# Designing an antibody Fv against ribosomal protein uL23

The target is large ribosomal subunit protein uL23 from Planctomycetota, possibly a single domain of it.

Target sequence: MDDYNIIIRPLITEQGMHFANVKGAYSFEVNKRANKTQIKNAVERIYNVKVQKVRTANRKGKYRRKGRNYGMTPSWKKAVVVLDPDFHIDLF

Starting heavy (HC) and light (LC) chains, each numbered sequentially: VH: EVQLVESGGGLVQPGGSLRLSCAASGFDFNKASMDWVRQAPGKGLEWVADVNLFNGKMIYNQRFKGRFTLSVDRSKNTLYLQMNSLRAEDTAVYYCARASTLTRAFGYWGQGTLVTVSS VL: DIQMTQSPSSLSASVGDRVTITCKASQDVHFGLAWYQQKPGKAPKLLIYSIDILQTGVPSRFSGSGSGTDFTLTISSLQPEDFATYYCQQGKETPYTFGQGTKVEIK

Modelled complex:
Amino acid sequence: MDDYNIIIRPLITEQGMHFANVKGAYSFEVNKRANKTQIKNAVERIYNVKVQKVRTANRKGKYRRKGRNYGMTPSWKKAVVVLDPDFHIDLF
Amino acid sequence: EVQLVESGGGLVQPGGSLRLSCAASGFDFNKASMDWVRQAPGKGLEWVADVNLFNGKMIYNQRFKGRFTLSVDRSKNTLYLQMNSLRAEDTAVYYCARASTLTRAFGYWGQGTLVTVSS
Amino acid sequence: DIQMTQSPSSLSASVGDRVTITCKASQDVHFGLAWYQQKPGKAPKLLIYSIDILQTGVPSRFSGSGSGTDFTLTISSLQPEDFATYYCQQGKETPYTFGQGTKVEIK
């Protein structure tokens, strides 16, 4: 409902920084229940930008060891948000 | 290497004015967000104002609105803070910082310039 | 305005100790949380942004955690150079605000 419940966090990796610089495409972890329209509107309101398109993908959890415990991390939803060329979000 | 160099601080009487400068280098100035943050002696950090240099939008801490104004000289990669109607409580070190618009953190800071407002 | 409250205001610890500093926001700040280190007479230095992402060049003994309104900076093994004041900061909404600071002193 709230924009920050739709956009969970930006994904800041070397690959993501490359895509932002080259294609104007920014990656986010998003609420699993959010659709592309909700993601577009949330990014536009949070960053005061115009979004050209949104792509989503469901991602499997990862196996992890924590001490002697085993388990899969929860599955999560990734969004790739392409901005209108007249807009920019500044990364480090 | 990102570098931010503040200047223009000094001693000024109450009611006076100063203009602070922040000369920037080592990054694309025209795509950055830049801020002023101040710190009174022995006190914490207080955000003053932000400019998004890509779109020119300026946002002020309402506490200082009307007295402090940002301006930019893009040919010199320099951000200014015009401070008017100065009061003793404006005494502080004024830092220039480069902010991320994605994360809203202040990633790079200058060394600061001291403003002292005293009779 | 979102108020940021740090605990403790100061602490004394020995080299090698695990140090934990907490930061509480008056409202949910989501991922808009950063940590800074400041040594006397110097500018603040960004340590951690977006809750748990380490800034380039910051030693791995620093880590961040938390969510919503409650956040923690951890120094896993305190070093002599970690003697400083630490600030949290929210960047969710203007005015951007800082905690009052936590001074870390070496015993």

Every structure and outcome here is a computational prediction, not a measurement.

## CDR-L1 and the target's N-terminal end

Q: How does the candidate with HC R98G and LC F31R compare with the starting design in predicted affinity?

A: It falls far short, and no reliable binding pose emerges. In the starting design, HC Arg98 forms a salt bridge with target Asp90, while LC Phe31 rests against target Tyr4, Arg9 and Pro10. Glycine cannot make that bridge, and the new arginine could repel target Arg9. Either might explain the loss.

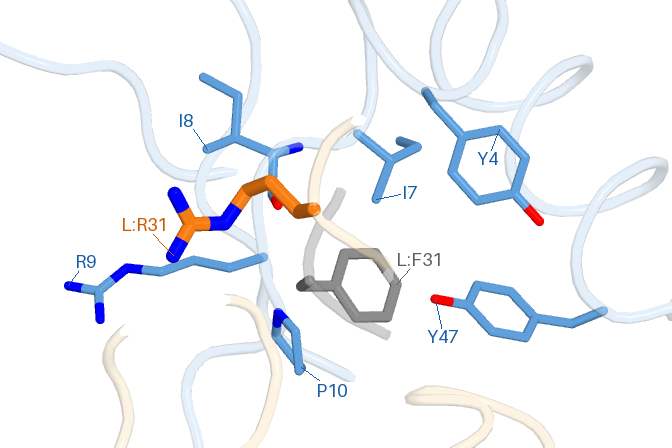
LC F31R near target Tyr4, Arg9 and Pro10, with the old side chain gray, the new one orange and target residues blue. Here and below, any dashes link polar atoms that lie close in one sampled model; the text goes by what most predictions agree on, which may be fewer bonds.

Q: How does predicted binding shift, if at all, with LC H30F and LC F31S?

A: It shifts sharply downward, leaving the binder's position uncertain. LC His30 lies against target Tyr4 and hydrogen-bonds to its backbone, which a phenylalanine side chain cannot do. Serine, meanwhile, offers little of LC Phe31's packing surface.

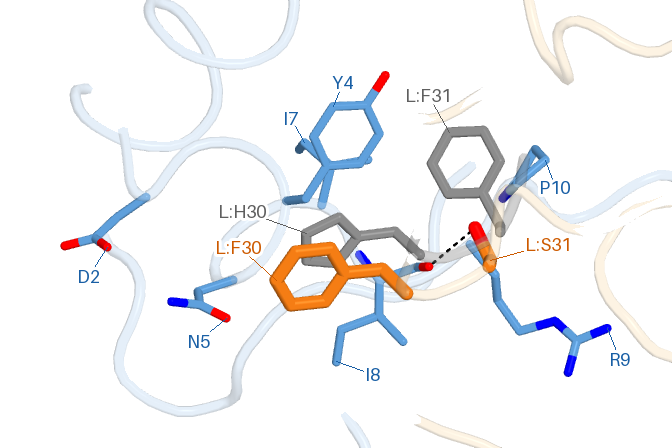
LC H30F and F31S near target Tyr4, Arg9 and Pro10.

Q: Do LC H30Y and LC K92L sacrifice predicted binding strength?

A: Yes, a great deal, and the modelled complex is unconvincing. LC His30 and LC Lys92 both contact target Tyr4. Tyrosine can hydrogen-bond, but its longer reach may not suit histidine's place, and leucine is shorter and more branched than lysine. Their effects cannot be separated.

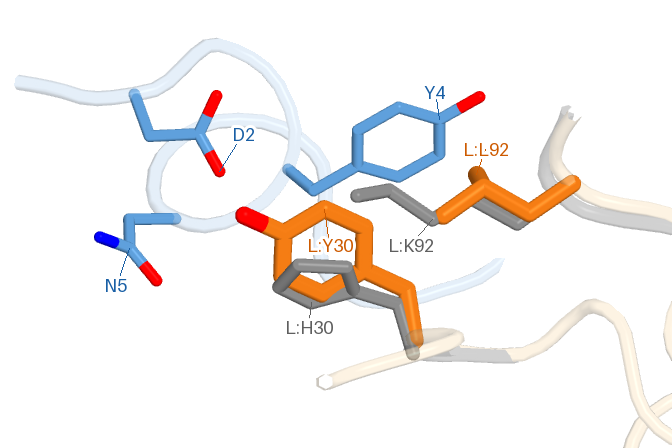
LC H30Y and K92L overlaid on the earlier pose, near target Asp2, Tyr4 and Asn5.

## CDR-H3 and its neighbors

Q: How do HC A99V and HC R104W compare with the running best, still the starting design?

A: Predicted affinity is far lower, with no dependable pose. HC Arg104 donates a hydrogen bond to the backbone of target Ile46, an arrangement that rigid tryptophan is unlikely to reproduce. HC Ala99 only grazes target Asp90 and Phe92, so valine might instead disturb the loop's shape.

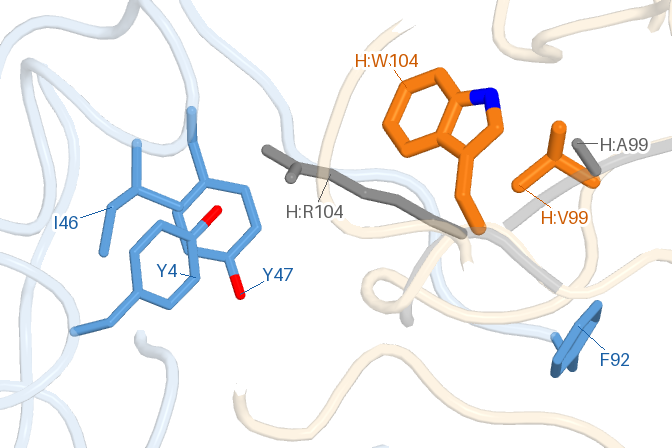
HC R104W and A99V overlaid on the earlier pose, near target Ile46, Tyr47 and Phe92.

Q: Which way, if any, does predicted binding move with HC L102Q and HC T103N?

A: Steeply down, and the binder has no settled placement. HC Leu102 fills a hydrophobic pocket lined by target Pro10, Ile12, Phe28, Tyr47, Ile89 and Leu91, with its backbone hydrogen-bonded to Tyr47 and Asp90. HC Thr103 brushes the nonpolar surface alongside. Amides probably suit this region poorly, since they must shed water to enter it.

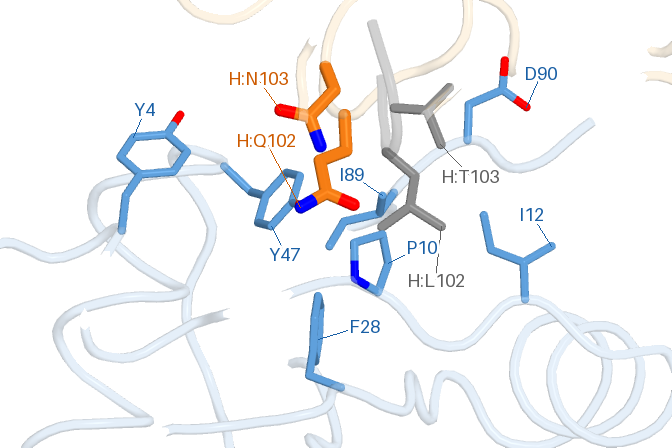
HC L102Q and T103N overlaid on the earlier pose, near target Pro10, Phe28 and Ile89.

Q: Does HC L102H cost any predicted strength?

A: Yes, a large amount, and the pose becomes doubtful. This substitution comes alone, so the loss belongs to HC position 102. Histidine's polar ring nitrogens probably find too few partners among the greasy target side chains that surround leucine.

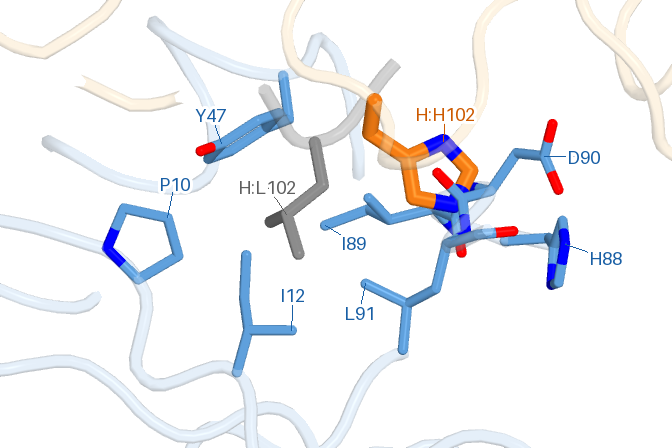
HC L102H overlaid on the earlier pose, near target Pro10, Tyr47 and Leu91.

Q: Where do HC A32P and HC L102M stand against the running best?

A: Far below it in predicted affinity, without a trustworthy complex. Methionine is hydrophobic but more flexible than the leucine it replaces in the pocket. HC Ala32 makes only glancing contact with target Asp90, yet proline could distort CDR-H1. The pair cannot tell us whether methionine alone is tolerated.

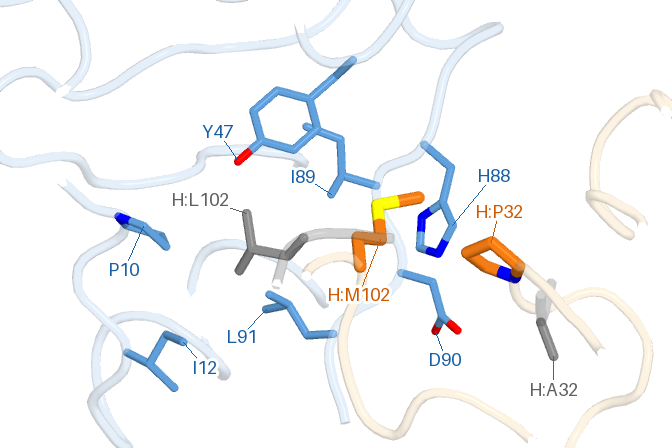
HC L102M and A32P overlaid on the earlier pose, near target Tyr47, Ile89 and Asp90.

Q: Does predicted binding shift with HC A105Y and LC F31S?

A: It drops sharply, and no clear binding mode remains. HC Ala105 just reaches target Phe92, and there may be no room for tyrosine. Serine again removes the LC ring that covers target Arg9 and Pro10, making it a recurring suspect, though never an isolated one.

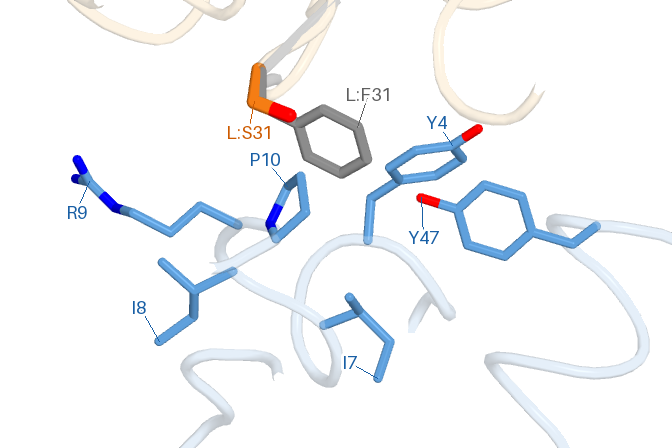
LC F31S overlaid on the earlier pose, near target Tyr4, Arg9 and Pro10.

Q: Is predicted strength sacrificed with HC A99P and HC T103R?

A: Yes, heavily, and the docking is unreliable. HC Ala99 and HC Thr103 both touch the target only lightly, so lost contacts explain little. Proline may bend CDR-H3, or arginine may be too large and charged for the surface around target Pro10, Ile12 and Phe92.

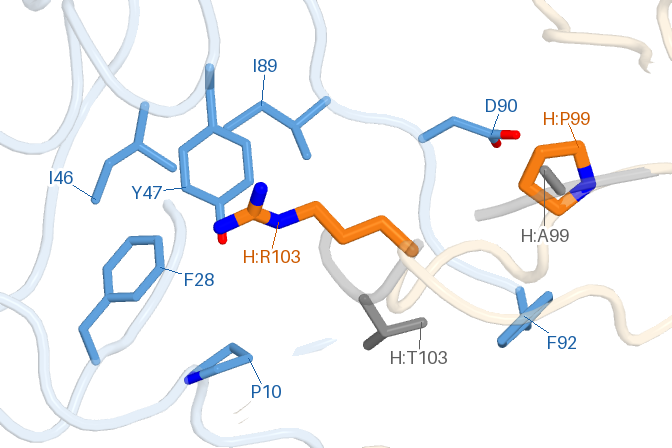
HC T103R and A99P overlaid on the earlier pose, near target Pro10, Asp90 and Phe92.

Q: How does the candidate with HC M58K and HC T103V compare with the running best?

A: It is predicted to outperform it, and both substitutions carry forward. Where HC Thr103 only skims the target, valine packs against Ile12 and Phe92. Trading a hydroxyl for a methyl preserves the shape while plausibly suiting these nonpolar neighbors. HC position 58 has no lasting target contact as methionine or lysine, but its contribution cannot be excluded.

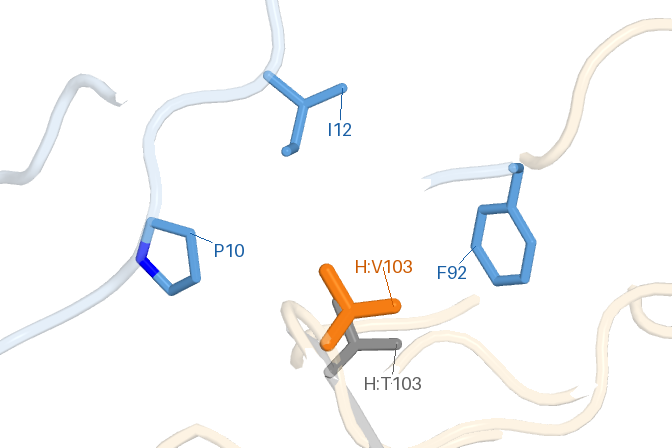
HC T103V beside target Pro10, Ile12 and Phe92.

## Around the target's Tyr47 and Asp90

Q: How does predicted binding respond to LC G32F?

A: It shifts upward, giving a new running best. LC Gly32 makes no sustained contact, whereas phenylalanine reaches target Tyr4, Ile46 and Tyr47, probably covering previously unused hydrophobic surface. LC Phe31 also picks up target Ile8, and the HC Lys31 backbone hydrogen-bonds to target His88. HC Val103 and LC Ile53 stop packing against target Ile12, but this single substitution is a net gain.

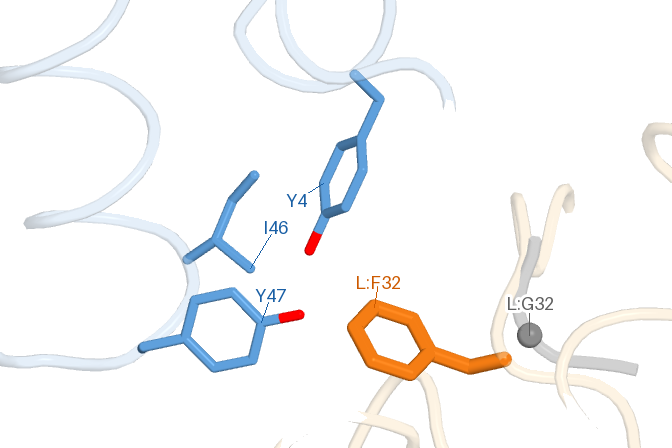
LC G32F beside target Tyr4, Ile46 and Tyr47.

Q: Do HC T101Q and LC I53V give up predicted strength?

A: No, strength improves, and both join the running best. HC Gln101 keeps threonine's hydrogen bonds to the backbone of target Asp90 and adds packing against Ile89 and Asp90, presumably through its longer reach. The shorter LC Val53 loses faint contacts with target Pro10 and Ile12.

Elsewhere, hydrogen bonds from HC Lys31 to target His88 and from HC Ser100 to target Asp90 disappear, as does LC Lys92's packing on target Tyr4. Glutamine is the more obvious source of the gain, but is not tested alone.

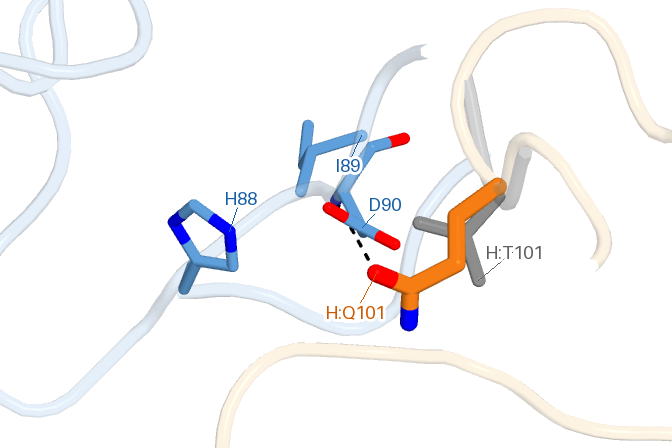
HC T101Q beside target His88, Ile89 and Asp90.

## The pocket around HC position 102

Q: How do HC S33L and HC L102W measure up to the running best?

A: They fall short in predicted affinity. Tryptophan keeps leucine's pocket contacts and extends to target Tyr26 and Ser27. HC position 33 goes from grazing target Asp90 to bonding with it through its backbone, and HC Arg98 gains packing on target Phe92. These additions don't explain the decline, though either larger side chain might introduce strain.

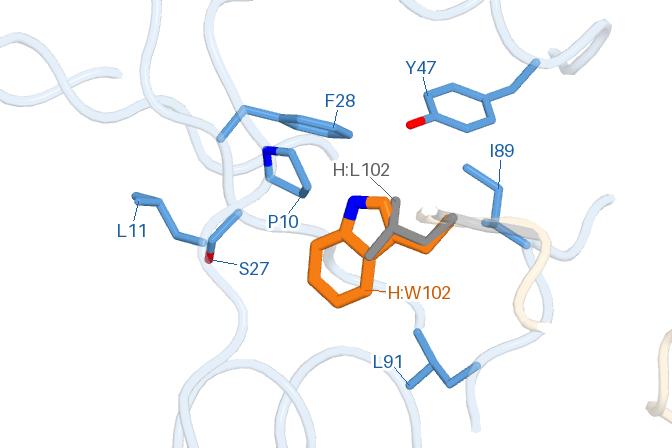
HC L102W among target Pro10, Ser27, Phe28 and Tyr47.

Q: What shift in predicted binding, if any, follows HC L102F and LC Y49V?

A: Essentially none, so the running best stays. Phenylalanine keeps the backbone bonds and most pocket contacts, trading target Ile12 for Tyr26. LC Val49 largely gives up tyrosine's packing on target Ile12 and Phe92. Meanwhile HC Val103 gains target Ile12, LC Phe31 gains Tyr4, and LC Phe32 regains Tyr47. The pocket appears to accept a nonpolar ring, although opposing effects may be cancelling.

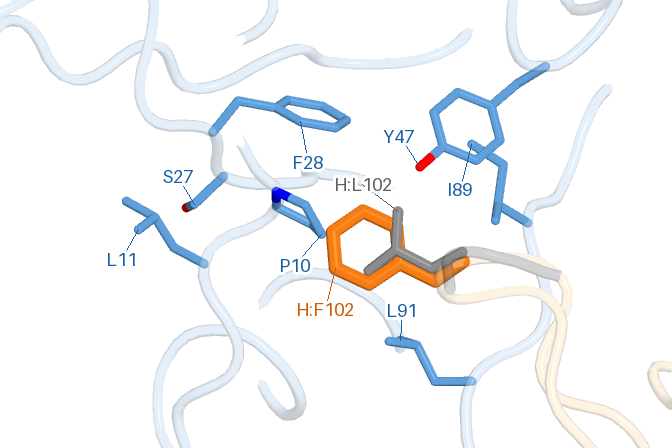
HC L102F among target Pro10, Phe28, Tyr47 and Leu91.

Q: Do HC F54R and HC L102V sacrifice predicted strength?

A: Yes, by a wide margin. Valine keeps the backbone bonds but no longer packs on target Ile12, Phe28 or Tyr47, which suggests an underfilled pocket. In CDR-H2, HC Phe54 covers target Asp86, Phe87 and His88, while arginine retains only His88. HC Lys31 also loses its contact with that histidine, so both patches may contribute.

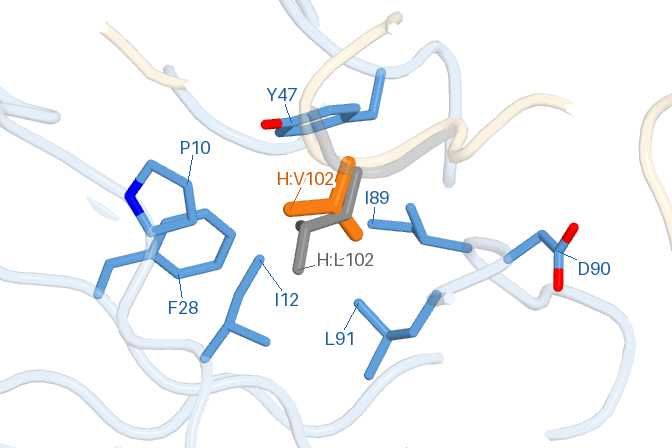
HC L102V among target Pro10, Ile12, Phe28 and Leu91.

## The loops flanking CDR-H3

Q: How does HC A32Y compare with the running best in predicted affinity?

A: It is weaker. Tyrosine packs against target Asp90, which alanine merely brushes, but HC Arg98 loses its salt bridge to Asp90 and its hydrogen bond to the target Leu91 backbone. The ring seems to crowd out a more valuable partner. HC Lys31 also swaps packing for a backbone bond at target His88, and added contacts from HC Gln101 and LC Lys92 do not compensate.

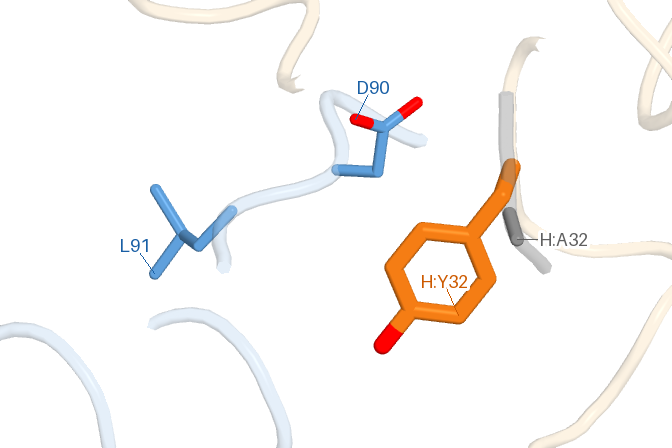
HC A32Y beside target Asp90 and Leu91.

Q: How does predicted binding shift with HC A32D and HC L102Q?

A: It falls a long way. Aspartate puts a negative charge next to target Asp90, where it probably meets repulsion. Glutamine holds the backbone bonds, but its packing shrinks to target Pro10 and Ile89. HC Arg98 moves its backbone-directed bond from target Leu91 to Phe92, and HC Ser100 regains one to target Asp90, without rescuing the pair.

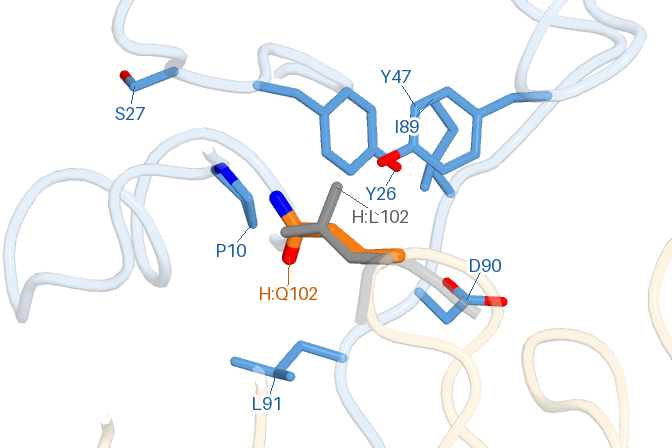
HC L102Q among target Pro10, Tyr47, Ile89 and Leu91.

Q: Is there a cost in predicted strength from HC F54I and LC F31L?

A: Yes, a large one. HC Ile54 keeps target His88 but loses Asp86 and Phe87. LC Leu31 only skims target Ile7 and Ile8, where phenylalanine lies across Ile8, Arg9 and Pro10. LC Lys92 regains target Tyr4, to little avail. Both replacements are hydrophobic, so a broad, flat ring probably matters at one or both sites.

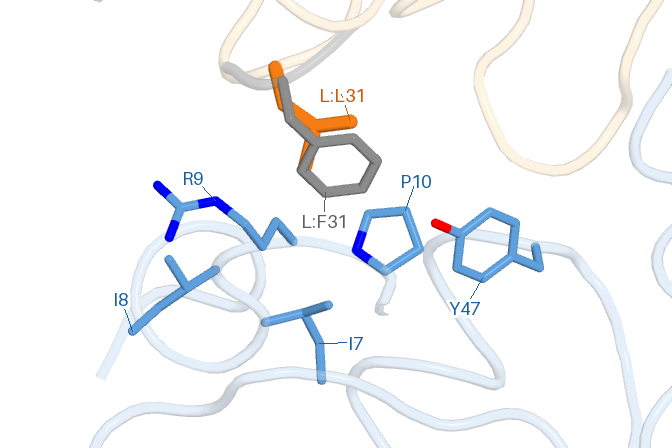
LC F31L beside target Ile7, Ile8, Arg9 and Pro10.

## The overall best design

The best design carries HC M58K, T101Q and T103V with LC G32F and I53V. It is predicted to bind far better than the starting design, and its modelled interface is confident.

Final sequences: VH: EVQLVESGGGLVQPGGSLRLSCAASGFDFNKASMDWVRQAPGKGLEWVADVNLFNGKKIYNQRFKGRFTLSVDRSKNTLYLQMNSLRAEDTAVYYCARASQLVRAFGYWGQGTLVTVSS VL: DIQMTQSPSSLSASVGDRVTITCKASQDVHFFLAWYQQKPGKAPKLLIYSIDVLQTGVPSRFSGSGSGTDFTLTISSLQPEDFATYYCQQGKETPYTFGQGTKVEIK

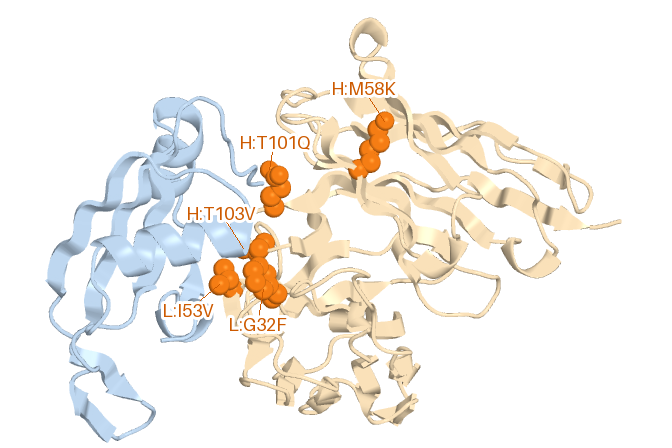
The final complex, with the target pale blue, the binder pale orange and side chains that differ from the start as orange spheres.

## What this target wants from a binder

The predictions favor a well-fitted nonpolar side chain at HC 102, filling the target pocket around Pro10, Phe28, Tyr47, Ile89 and Leu91 while its backbone bonds to Tyr47 and Asp90. Leucine serves, and phenylalanine may too. Histidine is strongly disfavored, and candidates carrying glutamine, valine, methionine or tryptophan score lower, though always with a second substitution.

At target Asp90, they favor HC Arg98 for the salt bridge, HC Gln101 for packing and backbone bonds, and a small alanine at HC 32. Compact HC Val103 and aromatic LC Tyr49 cover target Phe92, while HC Arg104 bonds to the Ile46 backbone.

Around this center, they favor aromatic rings: HC Phe54 on target Asp86 to His88, LC Phe31 on Ile8 to Pro10, and LC His30 and Phe32 on Tyr4. LC Phe32 is the only gain shown by a substitution on its own.

The predictions argue against polar groups in the pocket, bulk or negative charge beside target Asp90, and replacing the rings at HC 54 and LC 31. More tentatively, they also discourage proline at HC 32 or 99.